A glutamate on a helix near the C-terminus sits at the centre of this site, surrounded by side chains from both halves of an antibody Fv. It belongs to the target, a STAS/SEC14 domain-containing protein from Hymenobacteraceae.

The target sequence is: MQVGISKHIKISYRKDMQTVIIRWQQPVSFTEFKLNCLAILGMAKENEAASWLLDCRSKGEVTQQESQWLVEEFYPKALQMVAAQLCVAWLLNPRQMQRLQEGETFTALTEPHPNVHRKAFMTEQEAVDWLEHSIEEYACRPKTN

The starting Fv is: VH: QVQLQESGPGLVKPSETLSLTCTVSGFSDKQYYDHWVRQAPGKGLEWLGVIDSDGRPYYNTPFTSRLTISVDTSKNQFSLKLSSVTAADTAVYYCARYTKGSRQHWGQGTLVTVSS VL: EIVLTQSPDFQSVTPKEKVTITCRASQSVSNRLHWYQQKPDQSPKLLIKHASTLLSGIPSRFSGSGSGTDFTLTINSLEAEDAATYYCQQNNRQPFTFGQGTKLEIK

The predicted pose of the binder on its target:
Amino acid sequence: MQVGISKHIKISYRKDMQTVIIRWQQPVSFTEFKLNCLAILGMAKENEAASWLLDCRSKGEVTQQESQWLVEEFYPKALQMVAAQLCVAWLLNPRQMQRLQEGETFTALTEPHPNVHRKAFMTEQEAVDWLEHSIEEYACRPKTN
Amino acid sequence: QVQLQESGPGLVKPSETLSLTCTVSGFSDKQYYDHWVRQAPGKGLEWLGVIDSDGRPYYNTPFTSRLTISVDTSKNQFSLKLSSVTAADTAVYYCARYTKGSRQHWGQGTLVTVSS
Amino acid sequence: EIVLTQSPDFQSVTPKEKVTITCRASQSVSNRLHWYQQKPDQSPKLLIKHASTLLSGIPSRFSGSGSGTDFTLTINSLEAEDAATYYCQQNNRQPFTFGQGTKLEIK
Repeated sequence: MQVGISKHIKISYRKDMQTVIIRWQQPVSFTEFKLNCLAILGMAKENEAASWLLDCRSKGEVTQQESQWLVEEFYPKALQMVAAQLCVAWLLNPRQMQRLQEGETFTALTEPHPNVHRKAFMTEQEAVDWLEHSIEEYACRPKTN
Repeated sequence: QVQLQESGPGLVKPSETLSLTCTVSGFSDKQYYDHWVRQAPGKGLEWLGVIDSDGRPYYNTPFTSRLTISVDTSKNQFSLKLSSVTAADTAVYYCARYTKGSRQHWGQGTLVTVSS
Repeated sequence: EIVLTQSPDFQSVTPKEKVTITCRASQSVSNRLHWYQQKPDQSPKLLIKHASTLLSGIPSRFSGSGSGTDFTLTINSLEAEDAATYYCQQNNRQPFTFGQGTKLEIK
């Protein structure tokens, strides 16, 4: 399907997986991060995709500000625009994963949410396997009539 | 040989909390989803909720205020608590583990009767 | 909530005959409709996923068809061991729901 590319991100839709994939290529400002996430919504709505892979391995640290915005603003908007249930896999590098395991607060990933099902992985294959299974278990599908 | 077994009191008084534990043996996969399903005597199946291997639950809508599902990975157990029970909660309760490849492993079920 | 209505509620069938059980959804579930078998005093067993995909180890006399709102489970040559209650189940939208069941007996 359609592929979006800029110096900051690569965004694509995998029809065989019904999944939107965003890959940050470098660290971005908070303003840029918000625009990148809104691009996910556009592609997800166009392709009716409620399964997302967020490859943050080259993004640097996910900041508290970004995490809070995702929970308070982005997820509610995504649920309104795309699907009643969302499955989101976070692809993290080893340093990011270690900080999460050491109890660093990452509310966008760790805070319970009844309609946004999230999990972190260090390998893409595990993330993809989880998304495939979770789509079935949580009905992560578009709001279609 | 994956085996699931429900355990807990077979009799619960109205207004009290129904509590069940499912113990899983012979299982080694990293990713799975644990379900509770019940069946009132002479009636059909009713899905109650699910919890993933990281302890993140999702509940069937009518039960969101009364149902708690939890996991204890160190004991290979997951649990159900249903508060404020009435006679309508009398049922056989099944636990099940869903795994990769559409495999499902079910317990044998346990009857819980709600009666004064 | 998506309501699944099965037909018939009960059927008494001669061995070797073809059996058809239907499931109608109150709104589209795409192909996210599954069939379970439950024998007396046993837990449910998944037979068919996604309307028509037969699970490993399930005899080939079982088949499923349909999409959207109308689905059919077929047992092409009934065996005595097939006496059970059959349920359809949807996971297209939460809450996940089951049909009311079809009890199948052998004459």

All structures and outcomes described here are computed predictions, and none comes from an experiment. Numbering is sequential along each chain. Binder residues are marked VH or VL, and unmarked residues belong to the target.

The central glutamate, E137, shares its helix with D129, W130, H133, E136 and Y138. Nearby, K119 lies on a strand and R141 in a loop. Each design is compared with the parent sequence, the best one so far, which at first is the starting Fv.

The mutation VH Y98E, in CDR-H3, is predicted to destabilize the complex greatly. The tyrosine rests against target E137, whereas the variant cannot be placed reliably on the target. Replacing a ring with a carboxylate probably removes packing and brings like charges together. The parent sequence stays as it is.

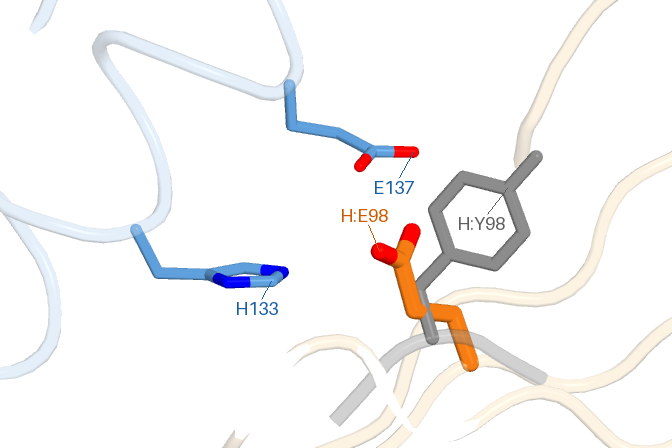
VH Y98E is shown with the old side chain in gray, the new one in orange, and target H133 and E137 in blue. Dashes in these pictures mark polar contacts in a single prediction; the text goes by what most predictions agree on, which may be fewer bonds.

Together, VH Y33K and VH D52M are predicted to destabilize the complex severely, and neither is kept. In CDR-H1, VH Y33 hydrogen-bonds to target W130 and S134 and lies against H133, E137 and Y138, while VH D52 in CDR-H2 only grazes Y138. The variant has no dependable pose, and this design alone cannot divide the blame.

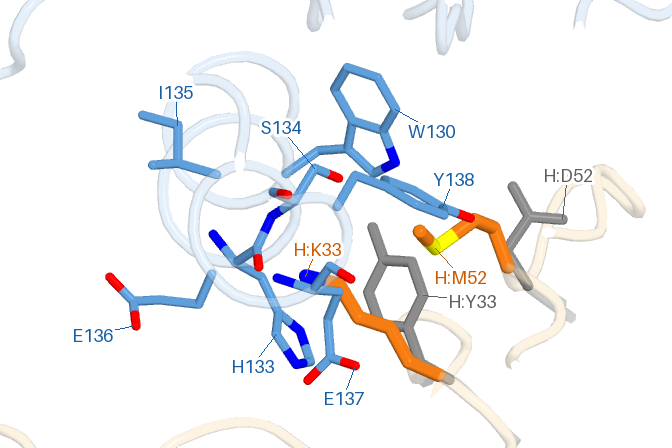
VH Y33K and VH D52M are overlaid on the parent pose beside target W130, H133, S134, E137 and Y138.

Pairing VH H35N with VL R32I is predicted to destabilize the complex, so the parent sequence stands. VH H35 hydrogen-bonds to target E137, and VL R32 forms a salt bridge with E136. A shorter asparagine may not reach its partner, and isoleucine cannot pair with a charge, but the uncertain pose leaves both explanations open.

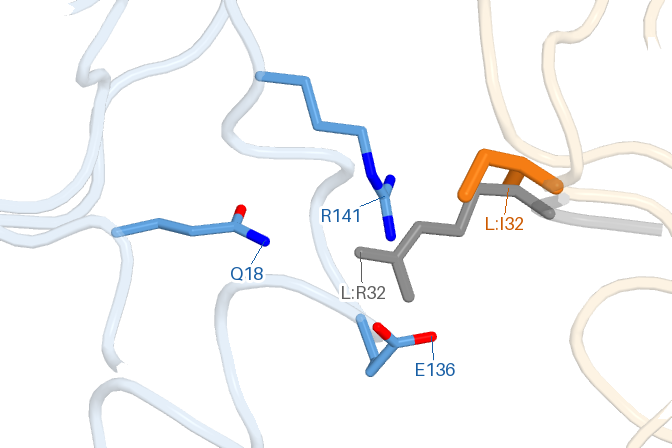
VL R32I is overlaid on the parent pose near target Q18, E136 and R141.

On its own, VH D52M is predicted to destabilize the complex greatly and is discarded. No reliable pose emerges, and the aspartate's marginal contact with target Y138 does not explain so large an effect. Because this mutation is damaging by itself, the earlier pair says little about VH Y33K.

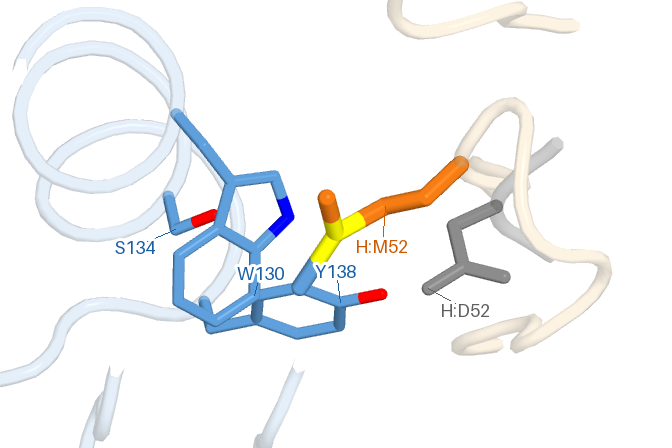
VH D52M appears with target W130, S134 and Y138.

VH Y33F is predicted to stabilize the complex. Removing the hydroxyl gives up hydrogen bonds to target W130 and S134, yet the ring still covers H133, E137 and Y138 and now packs against S134. Elsewhere, VL N92 gains a hydrogen bond to R141, and VH V50 loses its packing with Y138. The ring seems to matter more than the hydroxyl, whose bonds may not repay the cost of shedding water. VH F33 enters the parent sequence.

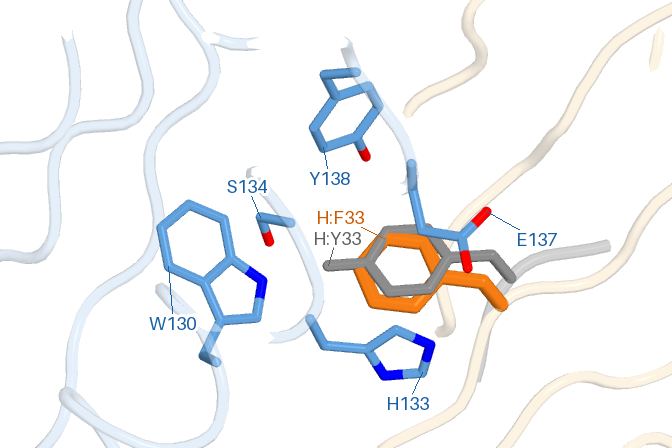
VH Y33F is drawn against target W130, H133, S134, E137 and Y138.

The combination of VH S53R and VH K100H is predicted to destabilize the complex and is dropped. At VH 53, serine and arginine alike only brush target K119. VH K100, however, packs against D129 and forms a salt bridge with it, whereas the shorter, mostly neutral histidine just reaches H133. The lost charge pair is the likelier cause, although no design isolates it.

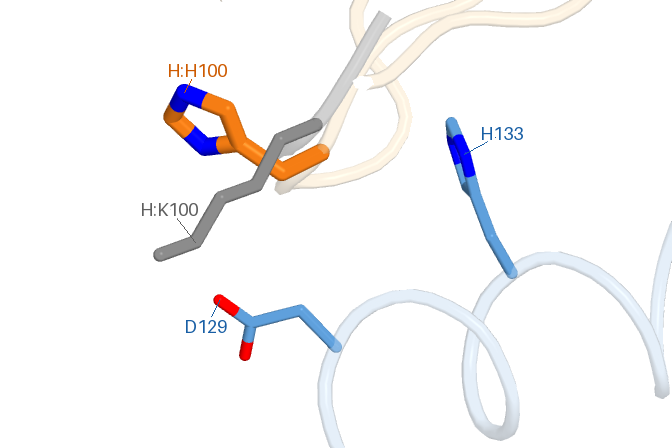
VH K100H is shown beside target D129 and H133.

With VH F33R, the prediction is a strongly destabilized complex. Phenylalanine lies across target H133, S134, E137 and Y138, while the arginine variant finds no convincing pose. A flexible, charged side chain apparently cannot replace the ring's packing, even with a glutamate close by. The parent sequence keeps phenylalanine.

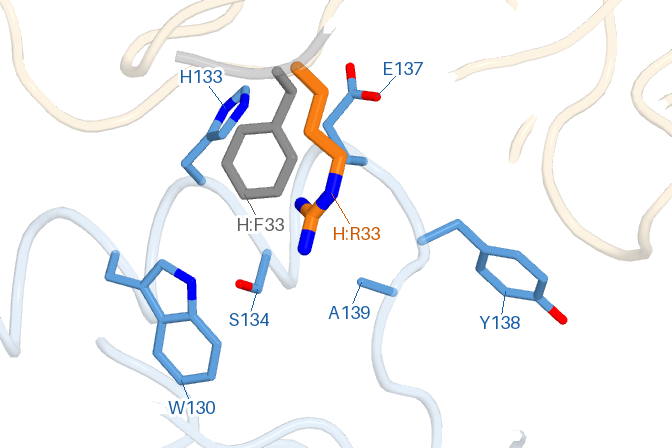
VH F33R appears among target H133, S134, E137 and Y138.

In CDR-H2, VH Y58I is predicted to stabilize the complex. Tyrosine contacts target H117 and Y138, and isoleucine retains only Y138. Meanwhile, VL R93 and VL Q94 gain hydrogen bonds to the backbones of K143 and Y138, respectively. A smaller hydrophobic side chain may let neighbouring CDR-L3 settle against the target. VH I58 is carried forward.

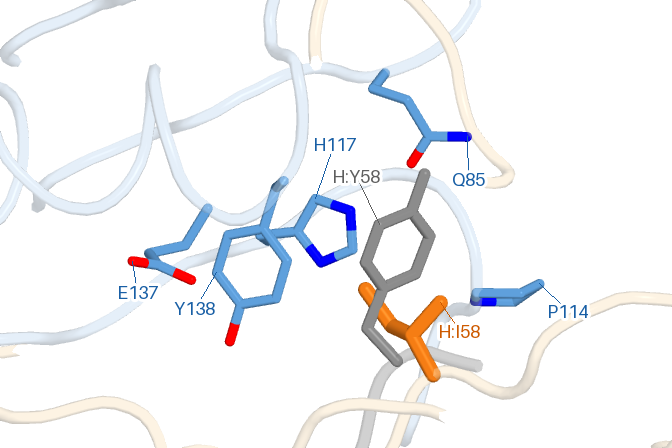
VH Y58I is drawn with target Q85, H117 and Y138.

Introduced together, VH F33H and VH V50H are predicted to stabilize the complex. VH H33 preserves the packing against target E137 and Y138 and adds hydrogen bonds to H133 and Y138. Where valine scarcely reaches E137, VH H50 hydrogen-bonds to its backbone and lies against both E137 and Y138. VH Q31 loses hydrogen bonds to the backbones of E126 and W130, and VH R56 no longer sits near the like-charged R118. Histidine offers a flat face with polar edges, which plausibly suits this partly polar helix, but neither mutation can be credited alone. Both join the parent sequence.

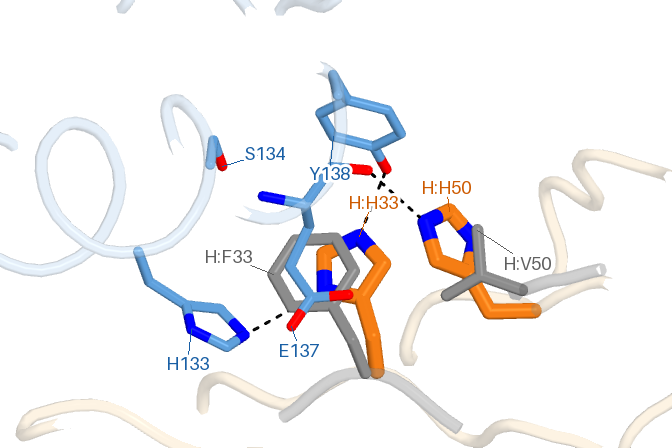
VH F33H and VH V50H are shown with target H133, S134, E137 and Y138.

VH R56L is predicted to destabilize the complex sharply and is not retained. The arginine only skims target T110, and leucine makes no lasting contact, although VL S30 gains a hydrogen bond to R141. These contacts do not account for the loss.

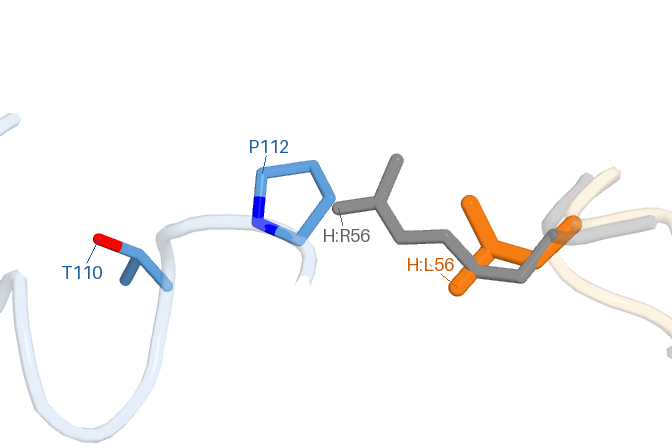
VH R56L appears near target T110 and P112.

The mutation VH Y98W is predicted to leave stability about the same. Tryptophan keeps the packing against target E137 but lacks the hydrogen bond from the VH Y98 backbone to H133, while VL Q94 gains packing with Y138. Set beside VH Y98E, this suggests that either aromatic ring can serve. The parent sequence retains tyrosine.

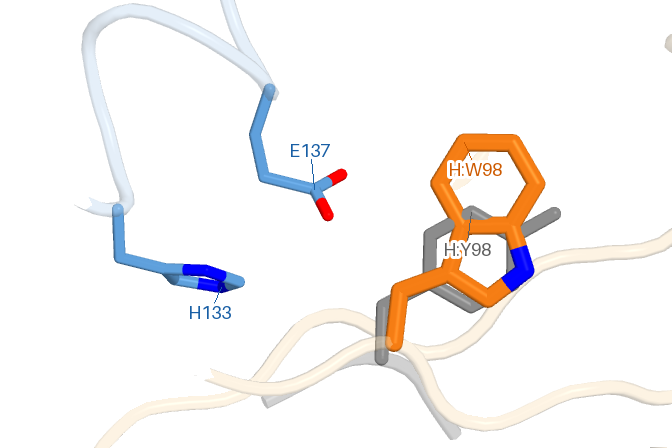
VH Y98W is drawn beside target H133 and E137.

Combining VH Y32F with VL F96W is predicted to destabilize the complex greatly, and both are set aside. Locally, little changes: VH 32 still grazes target H133, and VL 96 still rests against E137. Elsewhere, VH Q31 and VH H33 gain contacts, but VH H50 loses its bond to the E137 backbone, VH Y98 its packing with E137, and VL N92 its bond to the N145 backbone. The bulkier tryptophan may crowd the groups around the glutamate, though the two effects are not separated.

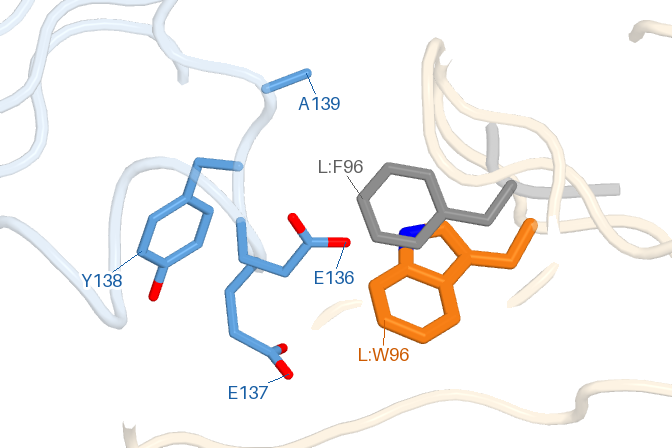
VL F96W is shown with target E136, E137, Y138 and A139.

For VH H33Q with VH S53F, the prediction is a severely destabilized complex, and the parent sequence is unchanged. Glutamine lacks the ring that VH H33 lays against target E137 and Y138, and phenylalanine adds bulk where serine only brushes K119. With no trustworthy pose, either could be responsible.

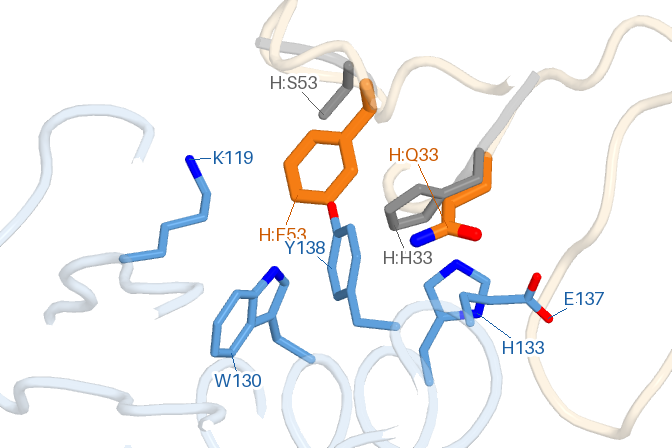
VH H33Q and VH S53F appear with target K119, H133, E137 and Y138.

In CDR-L3, VL F96L is predicted to destabilize the complex. Phenylalanine packs against target E137, whereas leucine makes no steady contact. VH H50 shifts its hydrogen bond from the E137 backbone to the side chain, VH R56 approaches the like-charged R118, and VL Q94 bonds to Q85. Leucine seems too short to cover the glutamate, and phenylalanine stays.

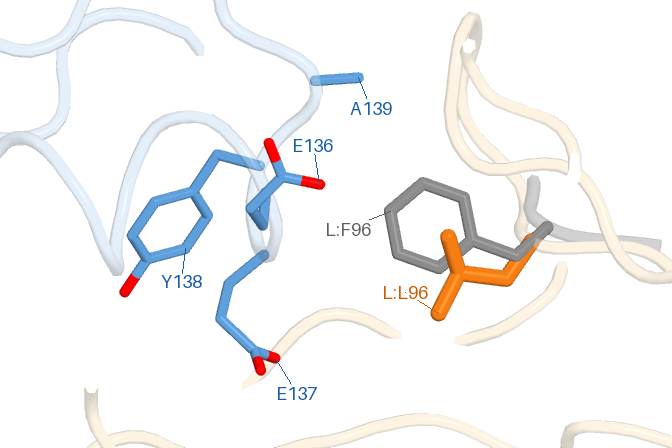
VL F96L is drawn near target E136, E137, Y138 and A139.

VL R32Y, in CDR-L1, is predicted neither to stabilize nor to destabilize the complex appreciably. Arginine forms a salt bridge with target E136 but lies against the like-charged R141. Tyrosine gives up the bridge, keeps the packing and hydrogen-bonds to Q18 and R141. VL N91 also gains a bond to R141, while VL N92 loses its bond to the N145 backbone. Gains and losses appear to cancel, and arginine remains.

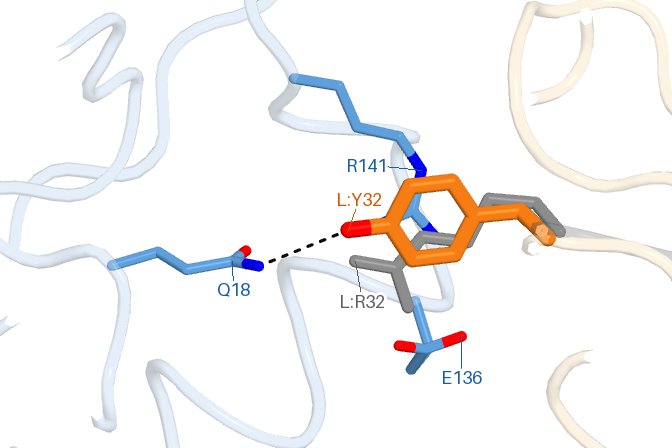
VL R32Y is shown beside target Q18, E136 and R141.

With VH K30H, predicted stability is essentially unchanged. Lysine hardly meets target E126, and histidine hardly meets K119, so this position probably lies too far toward the rim to contribute much. The mutation is not carried forward.

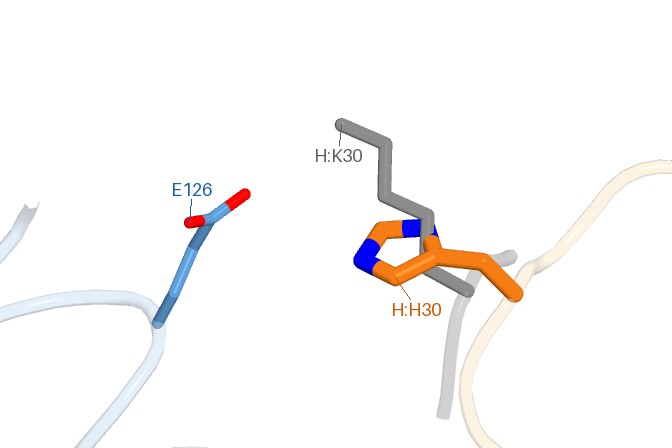
VH K30H appears with target E126.

VH H33D is predicted to destabilize the complex. Like histidine, aspartate hydrogen-bonds to target H133 and Y138, but it loses the packing against Y138 and puts a negative charge beside E137. VH R56 also nears R118, and VL F96 gains contact with A139. Hydrogen bonds seem unable to offset the missing ring and the repulsion, so histidine is kept.

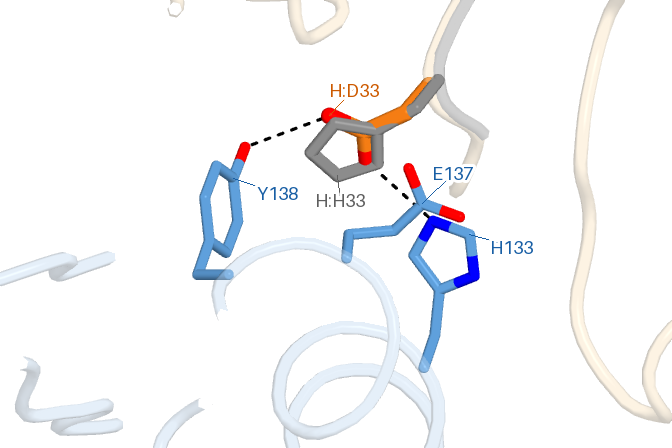
VH H33D is drawn against target H133, E137 and Y138.

The best design overall carries VH Y33H, VH V50H and VH Y58I. Its complex is predicted to be far more stable than that of the starting Fv, although the interface is modelled with only moderate confidence.

Its sequence is: VH: QVQLQESGPGLVKPSETLSLTCTVSGFSDKQYHDHWVRQAPGKGLEWLGHIDSDGRPIYNTPFTSRLTISVDTSKNQFSLKLSSVTAADTAVYYCARYTKGSRQHWGQGTLVTVSS VL: EIVLTQSPDFQSVTPKEKVTITCRASQSVSNRLHWYQQKPDQSPKLLIKHASTLLSGIPSRFSGSGSGTDFTLTINSLEAEDAATYYCQQNNRQPFTFGQGTKLEIK

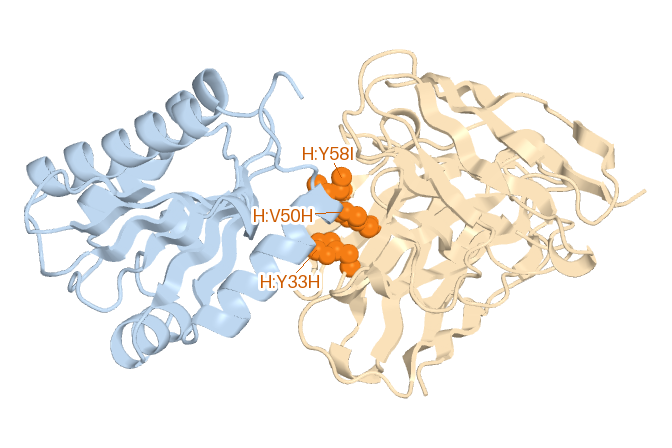
The whole complex is shown with the target in pale blue, the binder in pale orange, and side chains that differ from the start as orange spheres.

Against this target, the predictions favor a cluster of rings around E137 and Y138. VH 33 does best with a compact ring, especially histidine paired with histidine at VH 50. VH 98 accepts tyrosine or tryptophan, VL 96 fares best with phenylalanine, and VH H35 supplies a hydrogen bond to the glutamate. At VH 58, beside target Y138, the smaller isoleucine is preferred to tyrosine.

Around this core, the favored design matches charges: VH K100 with target D129, VH D54 with K119, and VL R32 with E136, although tyrosine serves about as well at VL 32. The predictions disfavor acidic side chains next to E137, arginine at VH 33 and leucine at VL 96. They also favor keeping VH D52, which hydrogen-bonds to Y138 in the best design, and VH R56. Hydrophobic replacements at these two positions are predicted to be very costly, so a sparse contact does not mean that a residue is free to change.